Design review of a minibinder against archaeal ribonuclease P protein component 2

Target sequence: MKLKPLLPILREKKRYITFNAESKSNLDYVSLKGAINESLKGYIGDLGSSKAGLIFMDKLYDSDTQTGVVRVGNKYVDHLKASFALIKNINKHPVIVKSIKTSGALSKINNKQTKNNNKKQKNTKKS

Starting binder sequence: SVHLSDEQMLMVSIIGTIYKQLIKKHGYVSRAATRRFVERHLRRLDMFRERLVDELVEEFMGLQ

In silico complex, binder last:
Amino acid sequence: MKLKPLLPILREKKRYITFNAESKSNLDYVSLKGAINESLKGYIGDLGSSKAGLIFMDKLYDSDTQTGVVRVGNKYVDHLKASFALIKNINKHPVIVKSIKTSGALSKINNKQTKNNNKKQKNTKKS
Amino acid sequence: SVHLSDEQMLMVSIIGTIYKQLIKKHGYVSRAATRRFVERHLRRLDMFRERLVDELVEEFMGLQ
Repeated sequence: MKLKPLLPILREKKRYITFNAESKSNLDYVSLKGAINESLKGYIGDLGSSKAGLIFMDKLYDSDTQTGVVRVGNKYVDHLKASFALIKNINKHPVIVKSIKTSGALSKINNKQTKNNNKKQKNTKKS
Repeated sequence: SVHLSDEQMLMVSIIGTIYKQLIKKHGYVSRAATRRFVERHLRRLDMFRERLVDELVEEFMGLQ
């Protein structure tokens, strides 16, 4: 992996959102991806959507459960989750799109260590 | 044992999340169906290794 400079305000870790689409009929995956993209664009605009950097992990999509995965910049996780709730229909079929889990290898590990280290940091004033 | 990169471990974790949705939908997923699920997803991710399949099948069956 090549070294990447981290700009303070634009530093982004990637997050993987596992999402599920509940519907009476099976949905076309391309249509589901389109609906998610359009909902986010409607919510935060074309520029915001471009910055969010959505990448659908098509190889992980499970059509049996209509469960998929999308990669998104960490600053846009909550925007994406909100945009799921704005989707009411796909091809005139009622749908509920919801986030199942937010995953990120560094985020999961750092979350546990960050909580412990925050307590240690408040007690370690020697540096 | 099977060594996985941090990214590969993340993908395994995500596959497990999807598998839990399969359990939720069907109630029970047989060992044969579990193996087919694991093999399919690992092949699609170019992560197929027989020992990894064996390990994930045991892990995923344990979720039931």

All structures and binding effects described here were predicted by computer, and none was measured in a laboratory.

Design 1. The binder changed from I to Y at position 14, in its first helix, where isoleucine had packed against the target's Y16 and V69. The design was expected to be a much weaker binder than the start, which remained the running best. No reliable binding arrangement emerged. The large ring and its hydroxyl probably did not fit a hydrophobic site that had held a compact aliphatic side chain.

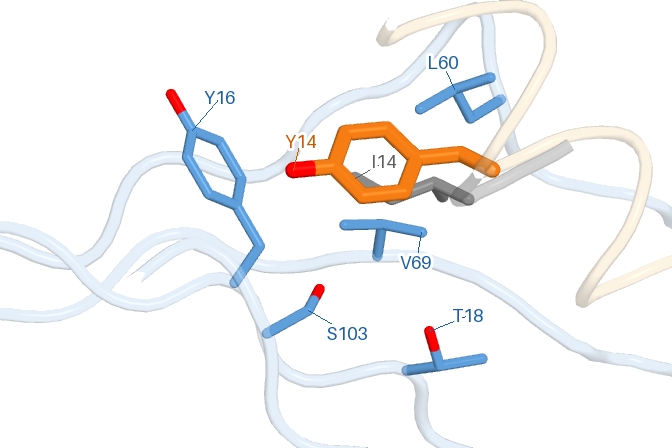
I to Y at binder position 14, with the old side chain gray, the new one orange, and target residues including Y16 and V69 blue. The close-ups each come from a single predicted structure, whose polar contacts are dashed; the discussion ignores those that don't recur across predictions.

Design 2. Two changes were made in the first helix, Q to W at position 21 and K to R at position 25. Q21 had rested on the target's T65, T67 and I100, while K25 had touched T65 and formed a salt bridge and a backbone hydrogen bond with target D64. By the score, the pair was far inferior to the running best. The binder could not be placed with confidence. Arginine kept the charge, making tryptophan's bulk the likelier problem, though the two were not tested separately.

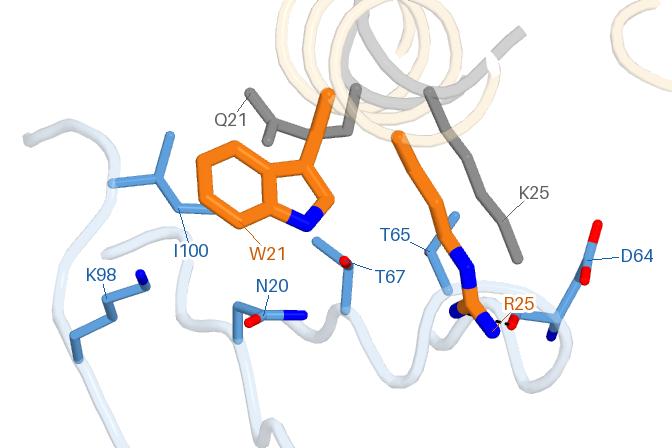
Q to W at position 21 and K to R at position 25, with target D64, T65, T67 and I100.

Design 3. This design combined I to S at position 14 with R to E at position 44, in the second helix. I14 had contacted target Y16 and V69, and R44 had lain against target K59 while hydrogen bonding to the backbone of D58. A much weaker binder was predicted, and the running best stood. The complex had no dependable geometry. Serine removed hydrophobic surface and glutamate could not donate arginine's hydrogen bond, so either might have been responsible.

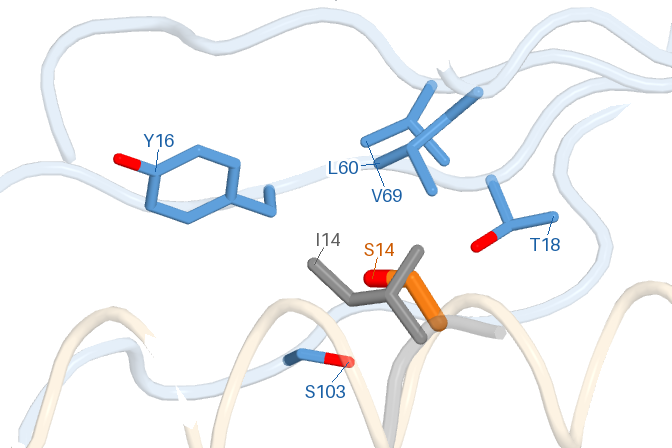
I to S at position 14, with target Y16, L60 and V69.

Design 4. The changes were Q to K at position 21, which had met target T65, T67 and I100, and L to F at position 45, which had packed from the second helix onto target L60. The result was far inferior to the running best by the score. Its placement was too uncertain to read contacts from. A charge beside I100 or a crowding ring beside L60 could each have contributed.

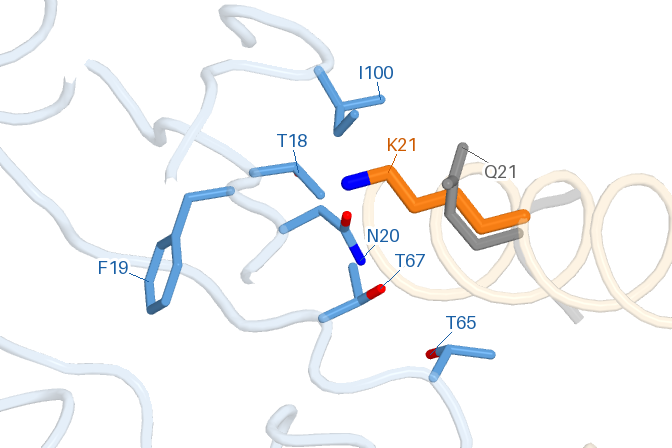
Q to K at position 21, overlaid on the earlier pose, with target T65, T67 and I100.

Design 5. I to Y at position 14 was paired with H to D at position 41. I14 had sat on target Y16 and V69, whereas H41, in the second helix, had only grazed target L60 and D62. This design was expected to bind much more weakly than the running best. No convincing complex formed in the model. Tyrosine alone had already had that effect, so little could be learned about the aspartate.

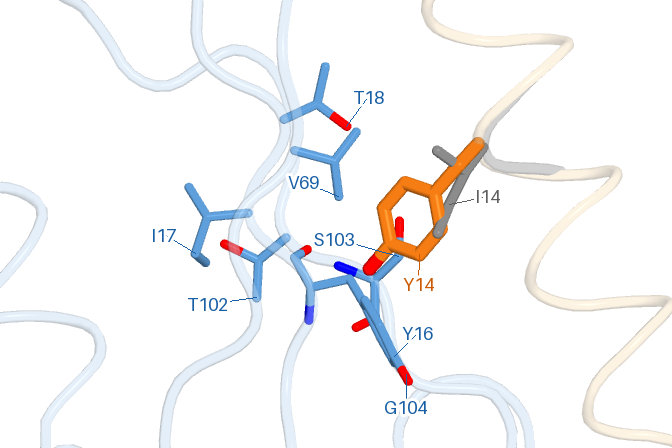
I to Y at position 14, overlaid on the earlier pose, with target Y16, T18 and V69.

Design 6. The only change was T to I at position 17, where the first helix lay against the target's strand residues T18 and K101. The design was expected to be a much stronger binder and became the running best, carrying I17 forward. Isoleucine touched the same two residues, and the binder shifted on the target. Replacing a hydroxyl with hydrocarbon probably suited the methyl group of T18 and the aliphatic stem of K101.

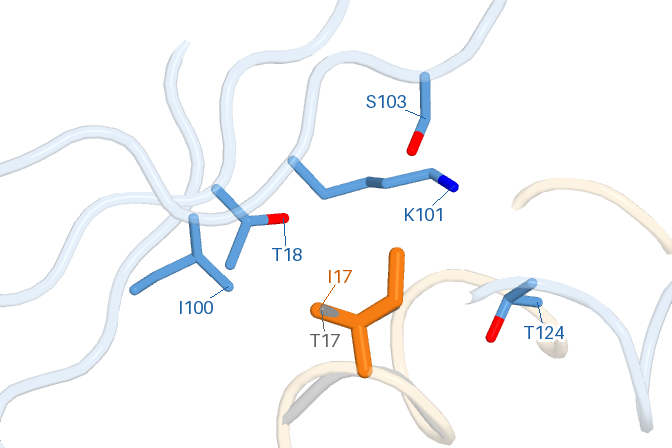
T to I at position 17, with the earlier binder overlaid on the new pose, beside target T18 and K101.

Design 7. M to W at position 11 came with L to H at position 56. M11 had touched target Y16, and L56, in the third helix, had no consistent target contact. The score was essentially level with the running best, and neither change was kept. W11 reached target L60 as well as Y16, while H56 made no lasting contact. The binder moved, separating its L10 from target G104 and its K25 from target T65, which may have offset the added packing.

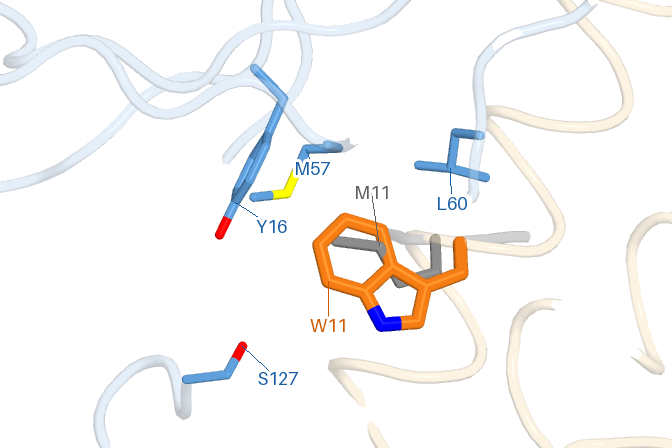
M to W at position 11, with target Y16, M57 and L60.

Design 8. The first helix received V to H at position 12 and K to Y at position 25. V12 had no regular partner on the target, but K25 had touched T65 and held D64 through a salt bridge and a backbone hydrogen bond. The design proved far inferior by the score and was dropped. H12 stayed out of contact, and Y25 retained only T65. As the binder shifted, H26 also lost its hydrogen bond to target D64, and M11 left target Y16. Losing the grip on D64 was a plausible cause, although H12 may have contributed.

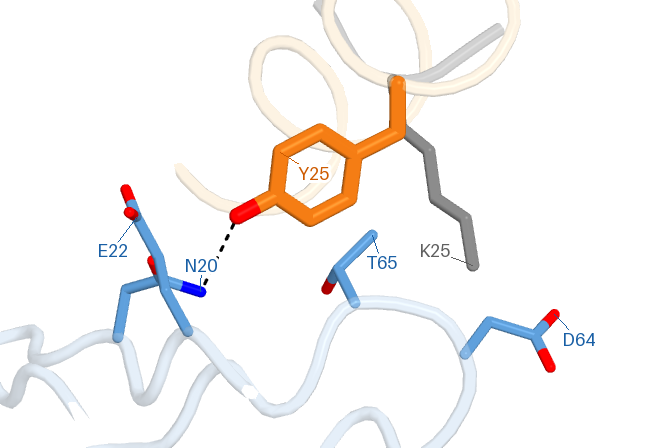
K to Y at position 25, with target D64 and T65.

Design 9. The change was S to E at position 13, a first-helix site without a steady target contact. A weaker binder than the running best was expected, so serine stayed. Glutamate found no lasting partner either, though the binder shifted. The contacts did not explain the decline.

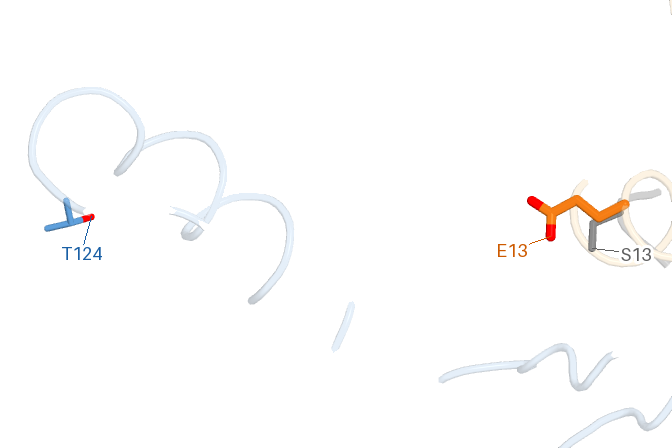
S to E at position 13, with target T124.

Design 10. D to G at position 46 altered a binder loop residue that had not engaged the target. Predicted binding was about unchanged, and the running best was retained. Glycine made no steady contact, although nearby R44 gained a hydrogen bond to the backbone of target D58. The side chain at 46 appeared to matter little.

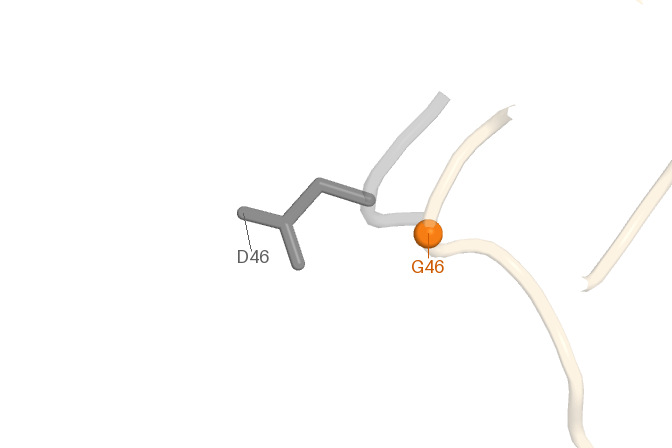
D to G at position 46, with no target residue near enough to be drawn.

Design 11. M to L at position 9 was combined with R to Q at position 44. In the running best, M9 had touched target Q113, and R44 had packed on target K59 and hydrogen bonded to the backbone of Y61. By the score this design was inferior, and it was set aside. The binder shifted, L9 had no stable contact, and Q44 only brushed K59. Both replacements were shorter and may have lacked the necessary reach.

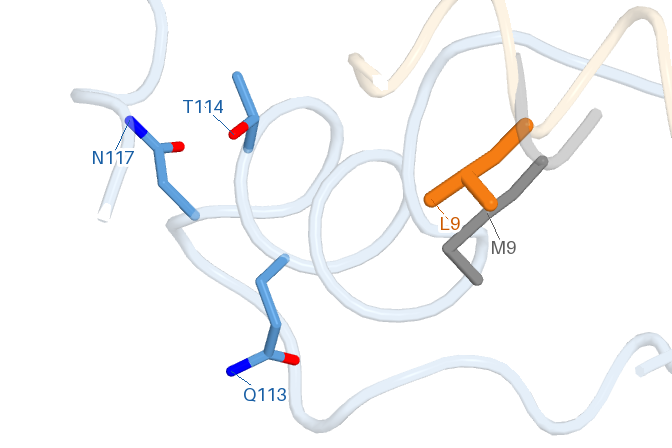
M to L at position 9, with target Q113, T114 and N117.

Design 12. L to P at position 10 replaced a first-helix residue that had covered target Y16, S103 and G104. It was expected to be a much weaker binder and was not kept. Proline touched target L106 instead. In the shifted complex, binder M11 and I14 both left Y16, despite new contacts from I14 to target L60, H41 to D62 and R44 to D58. Proline lacks a backbone amide hydrogen and probably distorted the helix where it met Y16.

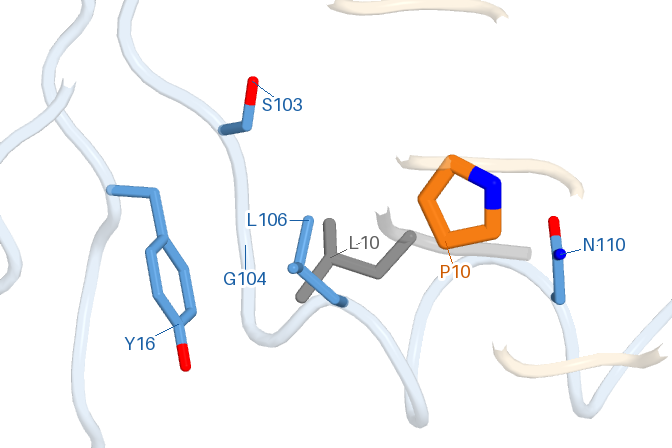
L to P at position 10, with target Y16, S103, G104 and L106.

Design 13. The changes were I to F at position 18 and Q to S at position 21. I18 had nestled among target L60, D62 and T67, and Q21 had touched target T65 and I100. The running best was far superior by the score and stayed in place. The new binder had no trustworthy position on the target. Phenylalanine may have overfilled its site, serine may have left a gap, or both.

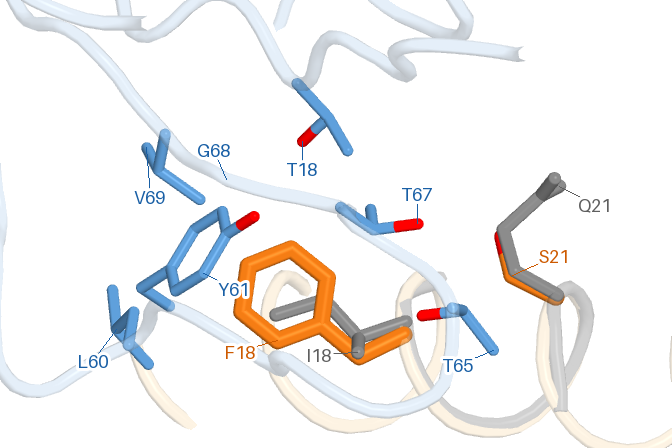
I to F at position 18 and Q to S at position 21, overlaid on the earlier pose, with target L60, T65 and T67.

Design 14. I to L at position 14 accompanied L to K at position 22. In the running best, I14 had contacted target Y16 and S103, and L22 had lain against target D64 and T65. This design was expected to be a stronger binder, and it became the running best with both changes. L14 packed on Y16, L60 and V69, while K22 formed a salt bridge with D64 and still touched T65. Binder H41 gained target L60 and R44 bonded to the D58 backbone, although L10 lost G104 and M11 lost Y16. Leucine plausibly fitted the hydrophobic patch better and lysine complemented the acidic loop, but their shares could not be separated.

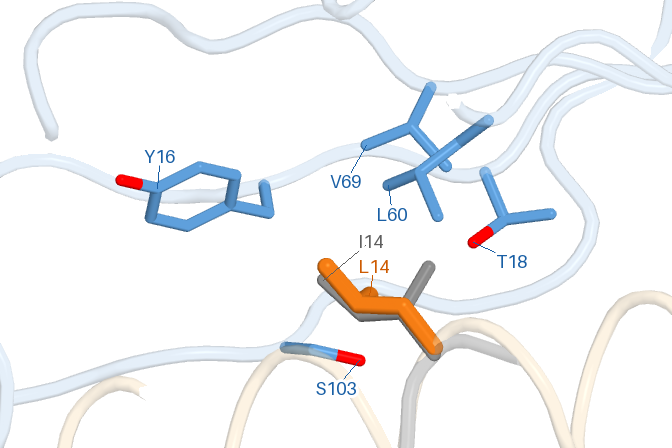
I to L at position 14, with the earlier binder overlaid on the new pose, beside target Y16, L60 and V69.

Design 15. Q to F at position 21 was joined by R to Q at position 49. Q21 had packed on target T65, T67 and I100, while R49, in a binder loop, had no persistent target contact. The design was inferior by the score, leaving the running best unchanged. F21 kept T65 and I100 but traded T67 for N20, and Q49 remained uninvolved. Binder I15 gained target L60, but K25 lost both polar links to D64. The ring may have disturbed that neighboring anchor, though an effect of Q49 was not excluded.

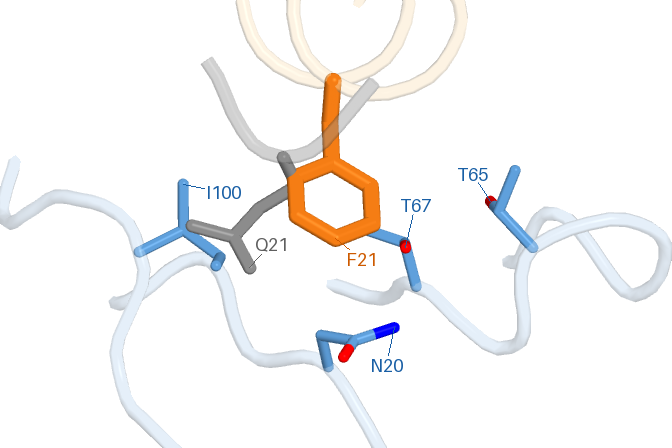
Q to F at position 21, with target N20, T65, T67 and I100.

Design 16. The changes were I to N at position 17, which had packed on target T18 and K101, and Q to L at position 21, which had packed on target T65, T67 and I100. A much weaker binder was expected, and neither was adopted. N17 only skimmed T18, K101 and S103, and L21 kept just T65. Binder K22 gained a salt bridge to target D62, while R44 lost its bond to D58. Poorer packing at both positions was the likely cause, consistent with the earlier benefit of a hydrophobic residue at 17.

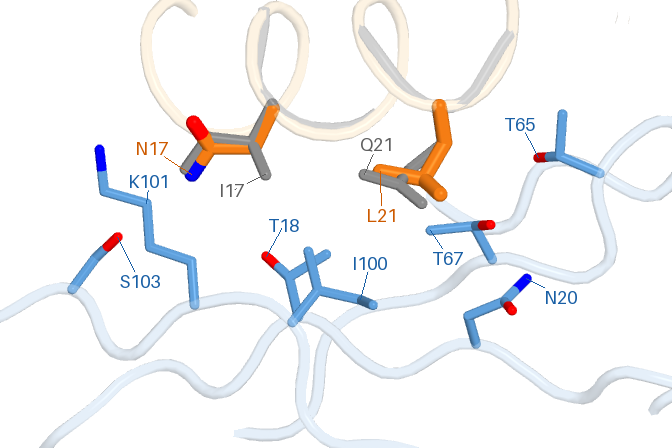
I to N at position 17 and Q to L at position 21, with the earlier binder overlaid on the new pose, beside target T18, T65, I100 and K101.

Design 14 was the best overall, with L14, I17 and K22 as its differences from the start. It had a confidently modelled interface and was expected to be a much stronger binder than the starting design.

Final binder sequence: SVHLSDEQMLMVSLIGIIYKQKIKKHGYVSRAATRRFVERHLRRLDMFRERLVDELVEEFMGLQ

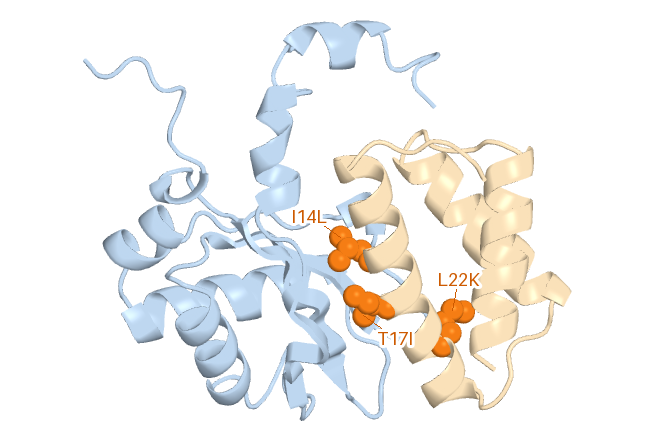
The final complex, with the target pale blue, the binder pale orange and the side chains that differ from the start as orange spheres.

The predictions favored medium-sized aliphatic side chains along the binder's first helix: L10 on target Y16, L14 on Y16, L60 and V69, I17 on T18 and K101, and I18 on L60, D62 and T67. Isoleucine at 17 was the only improvement traced to a single change. They also favored keeping Q21 against target T65, T67 and I100. Every design that replaced it fared worse, though each carried a second change.

Beside this packing, the target's acidic loop was best met by positive charges and hydrogen bond donors, with binder K22, K25 and H26 on D64 and R40 on D62. From the second helix, R44 reached the backbones of target D58 and Y61, while H41 and L45 covered L60.

The clearest changes to avoid were tyrosine at 14, proline at 10 and, less severely, glutamate at 13. Evidence from paired changes also argued against small polar residues at 14 or 17, aromatic rings at 18, 21, 25 or 45, and giving up arginine at 44.